Substitutions in a nanobody against an oxygenase C-terminal degradation domain

The surface covered by the binder comprised several β-strands, the end of a helix and neighbouring loops. It belonged to an oxoglutarate/iron-dependent oxygenase C-terminal degradation domain-containing protein from Entelegynae, of which the sequence used may be a single domain. The binder was a 125-residue nanobody (VHH). All structures and binding effects described here were computed, and none was measured.

Target sequence: MDFLQVEKYEEICSVLNSDSVVWKQKGPPSRRRYEEIDNIEEVPSIVKECHALFSSEPFLVVLSNLTGLRLHPECADETVQMADINSTIRKWSPGSYTLLHDQSFLEYATLNAGLCFNCPEWEVEYGGYTSYVAKDEKEELLRVDPKPNSLALVYITEETANFIKYINCRAKESSSPCFQDIFSVYREKE

Starting binder sequence: QVQLVESGGGSVQAGGSLRLSCAASGRTSILAFMAWFRQAPGKERENVAVINLRRGSTYYAESVKGRFTISRDNAKNTVYLQMNSLKPEDTAVYYCAADRVVLFIRGTTDGYAYWGQGTQVTVSS

Structure prediction before any mutation:
Amino acid sequence: MDFLQVEKYEEICSVLNSDSVVWKQKGPPSRRRYEEIDNIEEVPSIVKECHALFSSEPFLVVLSNLTGLRLHPECADETVQMADINSTIRKWSPGSYTLLHDQSFLEYATLNAGLCFNCPEWEVEYGGYTSYVAKDEKEELLRVDPKPNSLALVYITEETANFIKYINCRAKESSSPCFQDIFSVYREKE
Amino acid sequence: QVQLVESGGGSVQAGGSLRLSCAASGRTSILAFMAWFRQAPGKERENVAVINLRRGSTYYAESVKGRFTISRDNAKNTVYLQMNSLKPEDTAVYYCAADRVVLFIRGTTDGYAYWGQGTQVTVSS
Repeated sequence: MDFLQVEKYEEICSVLNSDSVVWKQKGPPSRRRYEEIDNIEEVPSIVKECHALFSSEPFLVVLSNLTGLRLHPECADETVQMADINSTIRKWSPGSYTLLHDQSFLEYATLNAGLCFNCPEWEVEYGGYTSYVAKDEKEELLRVDPKPNSLALVYITEETANFIKYINCRAKESSSPCFQDIFSVYREKE
Repeated sequence: QVQLVESGGGSVQAGGSLRLSCAASGRTSILAFMAWFRQAPGKERENVAVINLRRGSTYYAESVKGRFTISRDNAKNTVYLQMNSLKPEDTAVYYCAADRVVLFIRGTTDGYAYWGQGTQVTVSS
């Protein structure tokens, strides 16, 4: 199930693995270790356009129709403000992770959209998946693995926390030990 | 921790109606969404309708819009699927699903933690 045209997807994969893109380390290690695009305005246009897709009005209408969430005024009979959107491009390498976030950022529900690049035949034993966990329970509710050219669209409530599982050194044995994603978080206004 | 039990399936003539029920028991207060899926023989399981238990908003697959209605009785922890104007292509096993977290795209059967056993709906022409 391909989200992007294959040729476009492969071109973005190539660009994200090239020196055309500058990555910034995100920390501190007590919370997270991964990289983000340093300056979205300086990346090649094919990547910039793909990133912008996730904030576009047509896409918000699509998401609203798919999920029933009120992300765009055209999808409701009321005066509804456009969703708050945070969209980032991230790189995950051996040694990368995030830990469970504290509750200071989870006072409301979100819709999370993720699209992964350069993750052919990614194995669960490497780590690098997103684990969604009930805050007051130690039970994993959902696991989302990196999968090429496949949009993962997840709705979570403020009672849920998530993390990216530490990527161990076994990932270095694959043909693509690092992968990237575009990760967008949508919040309904009001 | 949550168990879902479907009922209300059966056989009906084209143009008829059926009402499916999904009773939830256990730690039902943790649920954010409940949904109906269906799987016809030889086909992949597909999402039919979703209800957001906090906001009451609903989603319907295009193939059932205007004919099916998802609703909930909060007092009984039960979700319903009212199916009107049934067509032979609606013939399938219908499953109830629920979760605190919902995966809308990519492996829809993998995105819900709790599933019912399924109930058969057969629509004859």

Residues are numbered sequentially along each chain, without an antibody numbering scheme. Every substitution was made in the binder and compared with the current lead, the best design up to that step. The first lead was the starting design, which could not be placed reliably on the target.

Step 1. The F104H variant, altered in CDR3, was predicted to bind less strongly than the starting design. Histidine is smaller and more polar than phenylalanine, so the position may have favored a more hydrophobic side chain. Neither design had a dependable binding mode, however, and no contacts were available to support that inference.

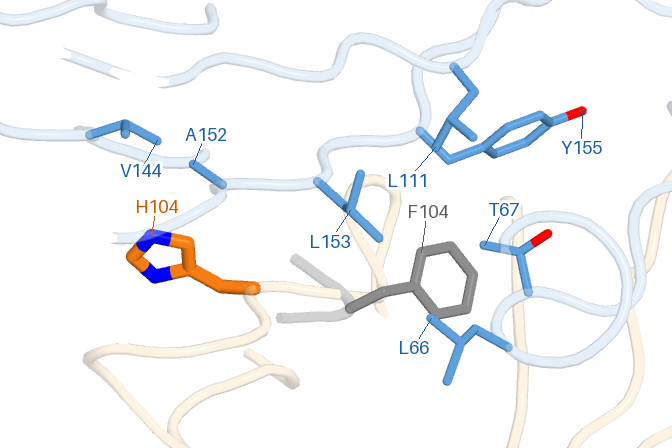
Binder substitution F104H near target L66, T67, L153 and Y155, with the old side chain in gray, the new one in orange and target residues in blue. Here and below, any dashes link polar atoms that lie close in one sampled model; only those that persist from model to model count as bonds in the text.

Step 2. Adding L103Y to CDR3 was expected to make little difference to binding. An aromatic ring replaced a branched aliphatic side chain, but the binder's position on the target remained uncertain. The starting design was kept.

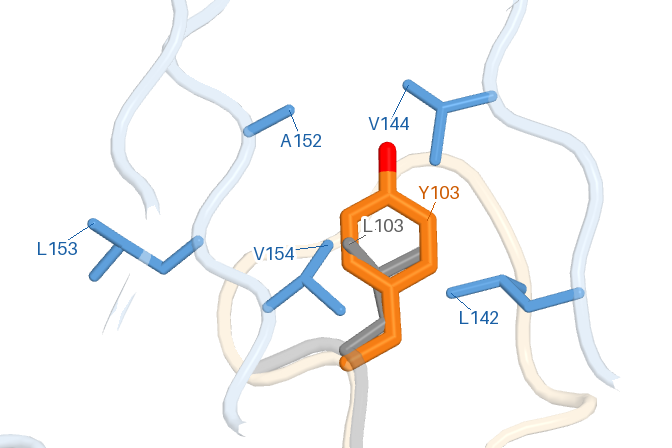
Binder substitution L103Y with target L142, V144, A152, L153 and V154.

Step 3. F104Y left the nanobody an about equally good binder in the prediction. Tyrosine preserves the phenylalanine ring and adds only a hydroxyl group, which may be why it was tolerated where histidine was not. The complex was still poorly defined, and the substitution was not retained.

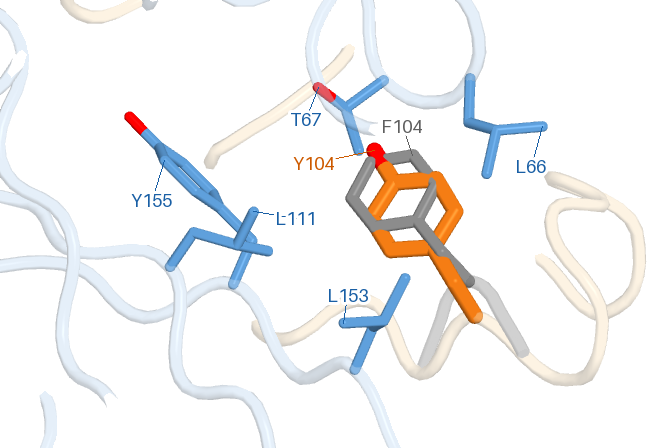
Binder substitution F104Y with target L66, T67, L111, L153 and Y155.

Step 4. With R55N/D99A/F104Y, predicted affinity rose greatly over that of the starting design. A well-defined complex appeared for the first time. In CDR2, N55 formed a hydrogen bond with target E188. In CDR3, Y104 lay against target T67, L111 and L153 and made a main-chain hydrogen bond with L153, while A99 had no persistent target contact. Because F104Y alone had been neutral, the gain appeared to require at least one of the two substitutions that removed a charge, although their contributions could not be separated. This variant became the current lead.

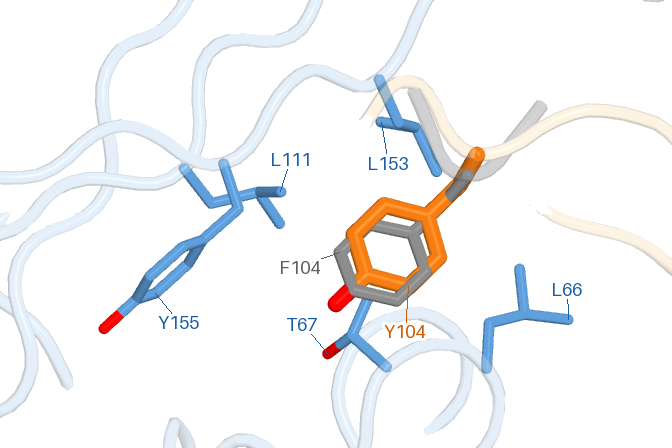
F104Y, one of the substitutions in this variant, with target L66, T67, L111, L153 and Y155.

Step 5. The S57L variant was predicted to bind far less strongly than the current lead. S57, in CDR2, had rested against target G68, in the loop just beyond the helix; with leucine, the binder no longer had a reliable placement. Glycine lets a partner approach the backbone closely, and a bulky nonpolar side chain probably fitted poorly there. Serine was kept.

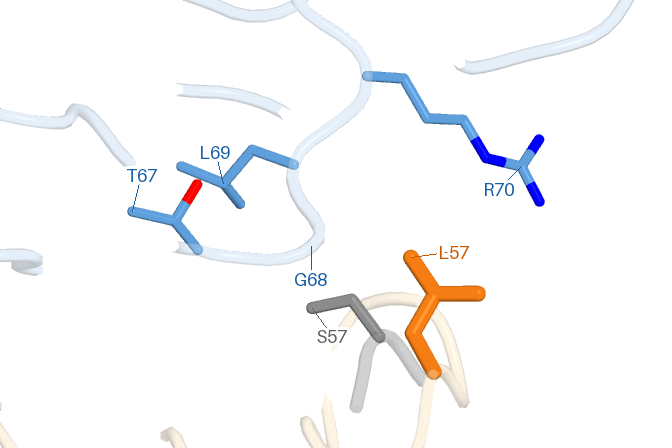
Binder substitution S57L with target T67, G68, L69 and R70.

Step 6. Adding Y104I was expected to leave binding about the same. I104 kept the main-chain hydrogen bond and packing with target L153, and contacted Y155 in place of T67 and L111. Elsewhere, binder R27 exchanged its salt bridge with target E137 for one with E159, and binder R54 lost its salt bridge with target E158. Binder I30 and N52 gained hydrogen bonds to target T157 and T67, respectively. These changes appeared to balance, suggesting that position 104 could use either an aromatic or an aliphatic side chain. The lead retained tyrosine.

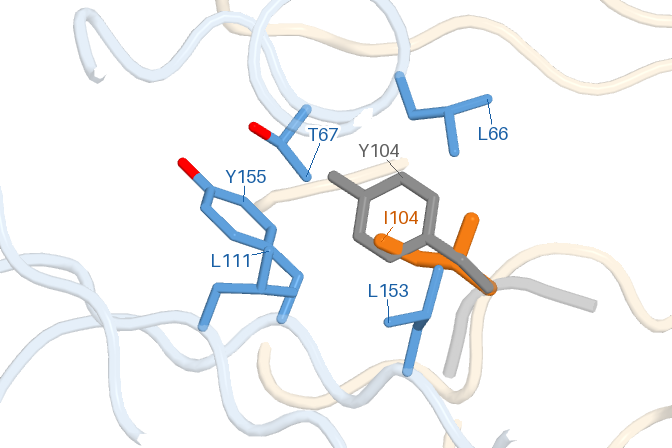
Binder substitution Y104I with target L66, T67, L111, L153 and Y155.

Step 7. R27H made the nanobody a weaker predicted binder. R27, in CDR1, had formed salt bridges with D136 and E137 in an acidic target loop, whereas H27 only grazed them. Histidine is shorter and mostly uncharged at neutral pH, so it probably lacked both the reach and the charge needed. Arginine was kept.

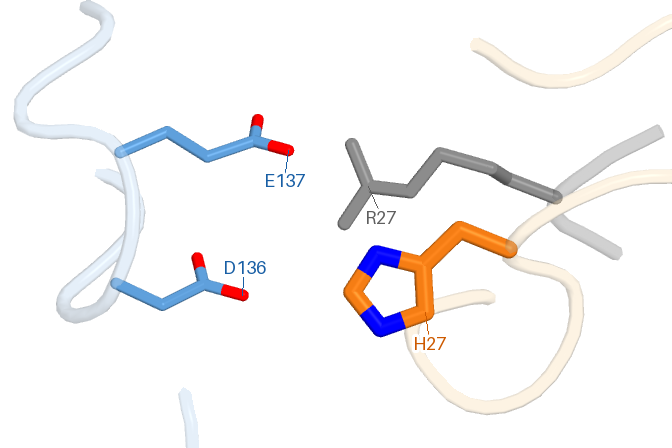
Binder substitution R27H with target D136 and E137.

Step 8. With F33Y/S57N, computed affinity fell below that of the current lead. Y33, in CDR1, lay against target Y155 as F33 had, and N57 formed a hydrogen bond with the backbone of target G68, where serine had packed. Binder Y59 also gained a hydrogen bond to the target T67 backbone, and binder I105 gained contact with target L151. These added contacts did not explain the decline, which could not be assigned to either substitution. The pair was discarded.

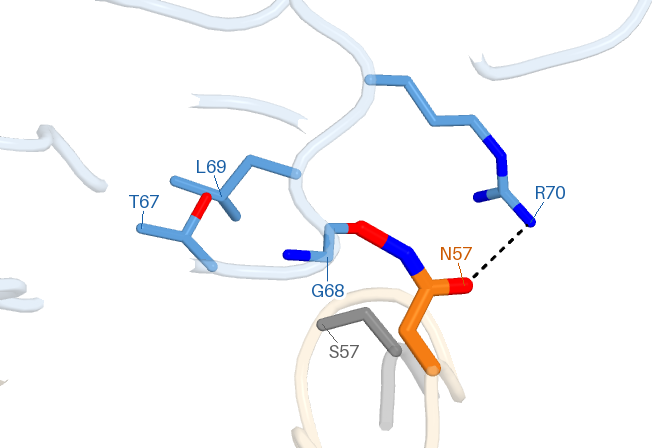
S57N, one of the substitutions in this variant, with target T67, G68, L69 and R70.

Step 9. The N52L/R54Y/N55S variant was predicted to bind far less strongly than the current lead. These CDR2 positions had all made polar contacts with the target: N52 a hydrogen bond with Y155, N55 one with E188, and R54 a salt bridge with E158 alongside packing against T157. The variant had no well-defined binding mode. Removing the charge and both amides together probably left CDR2 poorly matched to this surface, and the lead was unchanged.

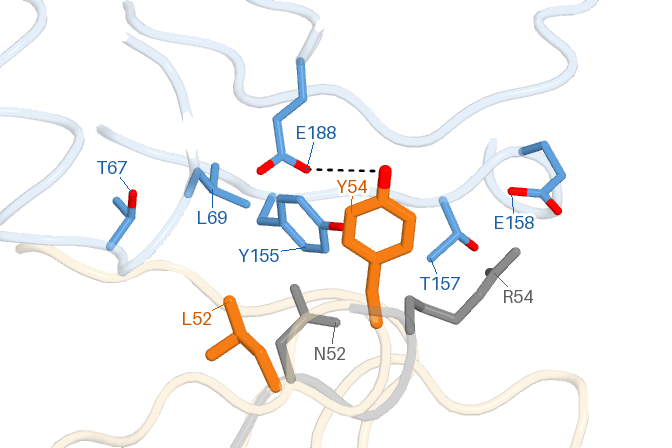
Binder substitutions R54Y and N52L with target T67, L69, Y155, T157, E158 and E188.

Step 10. Adding L103Y/R106A to CDR3 was expected to tighten binding. L103 had contacted target L142 and A152, and the larger Y103 extended across V144 and V154 as well. R106 had lain against target M1, whereas A106 made no lasting contact. Binder N55 also gained a backbone hydrogen bond to target R70 and packing against E188. Fuller coverage of the hydrophobic strand surface was a plausible cause, but R106A may have contributed, and L103Y alone had been neutral in the poorly placed starting design. Both substitutions were carried forward.

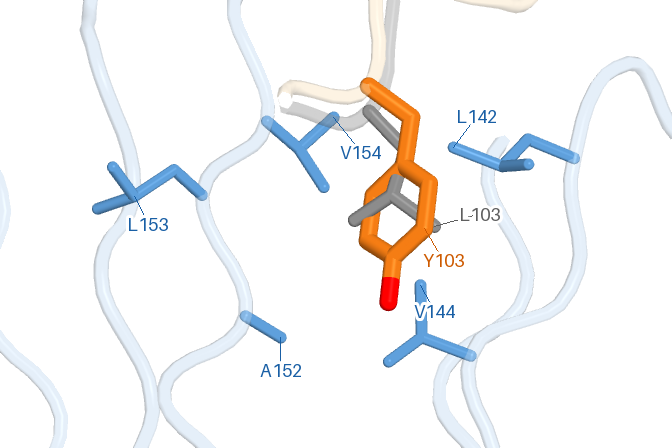
L103Y, one of the substitutions in this variant, with target L142, V144, A152, L153 and V154.

Step 11. R54Y/S57D left the nanobody a much weaker binder in the prediction. Y54 kept contact with target T157 but lost the packing against Y155 and the salt bridge with E158 that arginine had provided. S57 had been hydrogen-bonded to the target G68 backbone, whereas D57 placed a negative charge near target E188, with which binder N55 also lost its packing. Together the substitutions made CDR2 more negative beside acidic target residues, a likely reason for the decline. Neither was retained.

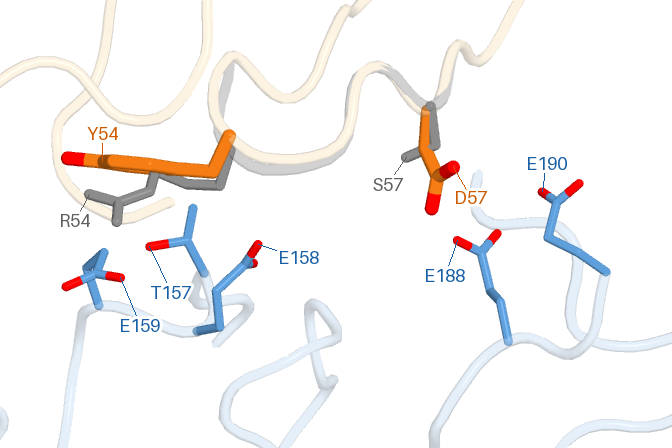
Binder substitutions R54Y and S57D with target T157, E158, E159, E188 and E190, the old binder being superimposed on the new pose.

Step 12. With F33Y, predicted affinity rose above that of the current lead. F33 had lain against target Y155, but Y33 only brushed target L66, and the binder shifted on the surface. Binder R27 gained a salt bridge with target E159, and binder I30 gained a backbone hydrogen bond to target T157 and packing against E158. Binder R54 gave up target T157 and E158, and binder N55 lost its bond to target R70. The benefit therefore seemed to come from repositioning more than from any contact of the tyrosine. The result also cast suspicion on S57N in step 8, although the background had since changed. This variant became the current lead.

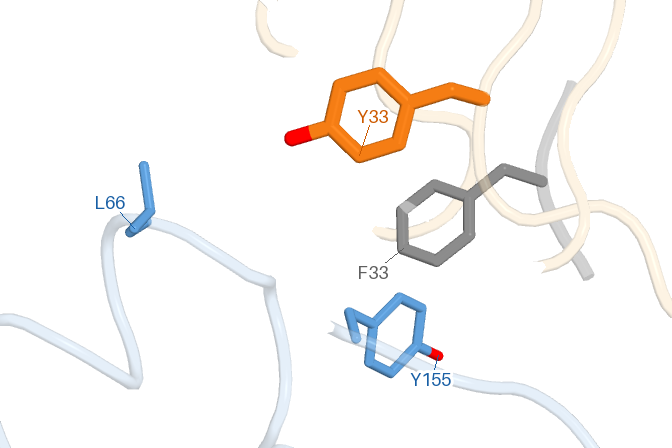
Binder substitution F33Y with target L66 and Y155.

Step 13. The N55S/R100K variant was predicted to bind far less strongly than the current lead. R100, in CDR3, had packed against target A134 and L141, formed a salt bridge with D136 and made hydrogen bonds with T157 and E158. K100 kept only L141 and paired with target E139 instead. N55 had contacted target G68 and bonded to the N65 backbone, while S55 made no stable contact. The binder shifted, and its R27 and I30 lost the contacts gained in step 12. Lysine preserved the charge but probably could not replace arginine's broader hydrogen-bonding group, although N55S may have shared responsibility. The variant was discarded.

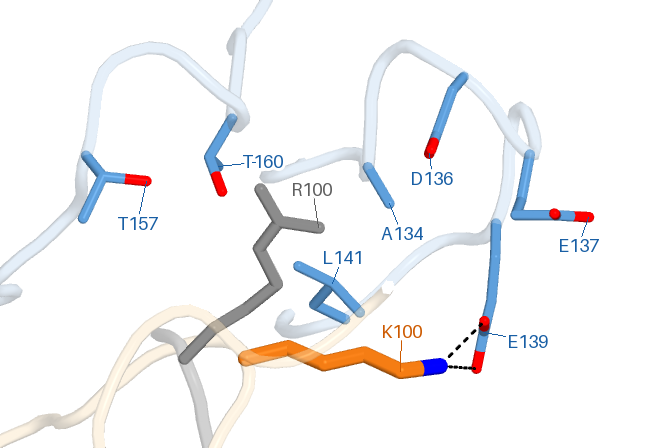
R100K, one of the substitutions in this variant, with target A134, D136, E137, E139, L141, T157 and T160.

Step 14. Adding Y33V/R54K was expected to weaken binding. In the lead, R54 had lain against target G68 and L69, with hydrogen bonds to the G68 backbone and Y155 and a salt bridge with E188. K54 contacted target T157 and E158 instead, and V33 lacked even the light contact of Y33. The binder moved, its N52 gaining contact with target Y155 while its R27 and I30 again lost their newer contacts. Either substitution could have unsettled the lead's orientation, and neither was kept.

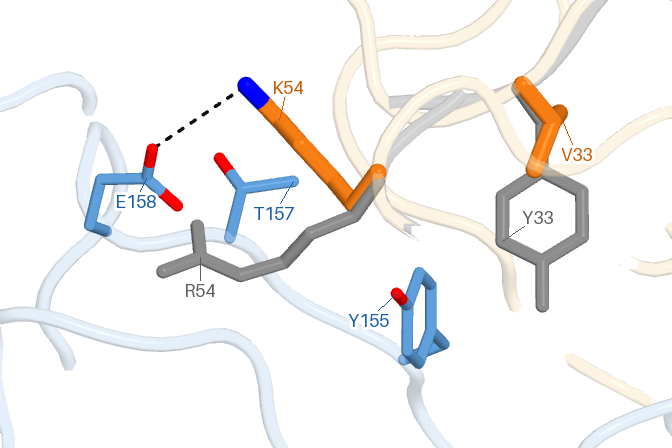
Binder substitutions R54K and Y33V with target Y155, T157 and E158, the old binder being superimposed on the new pose.

Step 15. N52T made the nanobody a much weaker predicted binder. N52 had formed hydrogen bonds with the backbone of target L66 and T67 at the helix end, whereas T52 merely grazed target L69. The binder shifted: its R27 and R54 returned to target E137 and E158, and its N55 to E188, while its I30 lost target T157 and E158. The shorter, β-branched threonine probably could not reproduce the reach and bonding geometry of the amide. Asparagine was kept.

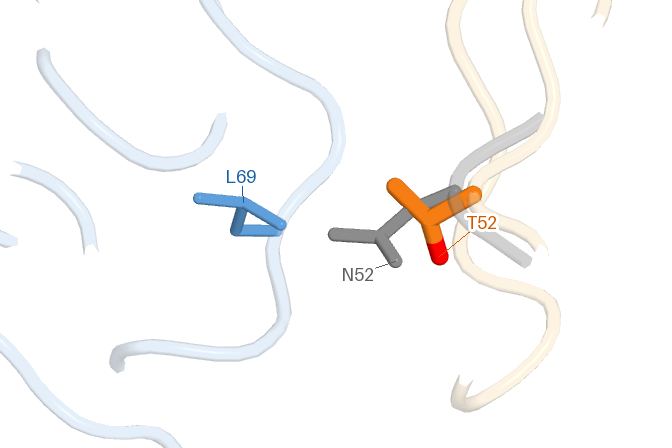
Binder substitution N52T with target L69, the old binder being superimposed on the new pose.

Step 16. With N52D/Y103W/G111H, computed affinity fell far below that of the current lead, and no reliable complex was obtained. Aspartate lacks the hydrogen-bond donor with which N52 had probably engaged the target backbone. In CDR3, tryptophan added bulk where Y103 had covered target L142, V144 and A152, and histidine added a side chain where G111 had lightly touched target L141 and L142. Lost bonding and crowding were both possible causes, and the variant was discarded.

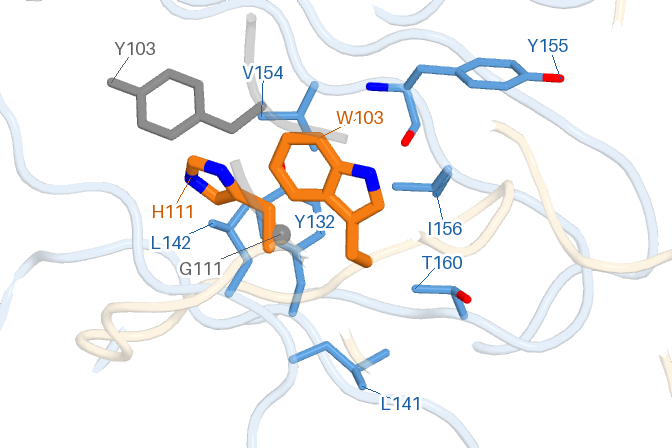
Binder substitutions Y103W and G111H with target Y132, L141, L142, V154, Y155, I156 and T160, the variant being superimposed on the earlier design's pose.

The best design overall was that of step 12, carrying F33Y/R55N/D99A/L103Y/F104Y/R106A. It had a well-defined modelled interface and was predicted to bind far more strongly than the starting design.

Final binder sequence: QVQLVESGGGSVQAGGSLRLSCAASGRTSILAYMAWFRQAPGKERENVAVINLRNGSTYYAESVKGRFTISRDNAKNTVYLQMNSLKPEDTAVYYCAAARVVYYIAGTTDGYAYWGQGTQVTVSS

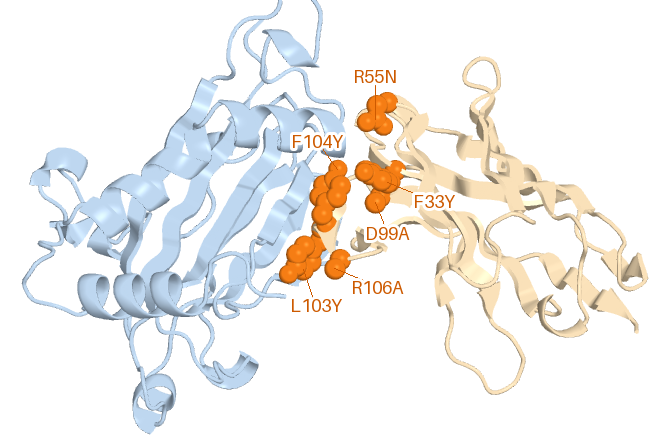
The whole final complex, with the target in pale blue, the binder in pale orange and side chains that differ from the start as orange spheres.

The predictions favored a binder whose CDR3 ran along a target strand, with main-chain hydrogen bonds from binder R100, V102 and Y104 to target T157, Y155 and L153. Hydrophobic side chains suited this region. Binder V101 lay among target Y132, L141, L142, I156 and T160, binder Y103 covered target L142, V144 and A152, and position 104 accepted tyrosine or isoleucine.

Beside this core, the predictions favored arginine at binder positions 27, 54 and 100, facing target E159, E188 and D136, although only position 27 was tested alone. At the helix end, they favored asparagine at binder positions 52 and 55 for hydrogen bonds to the target backbone, and a small serine at 57. Tyrosine was preferred to phenylalanine at binder position 33, apparently through its effect on orientation.

The clearest single substitutions to avoid were S57L, N52T, R27H and, in the starting design, F104H. Variants that introduced aspartate into CDR2, replaced R54 or R100 with lysine, or enlarged positions 103 and 111 were also predicted to bind more weakly, though each carried several changes at once.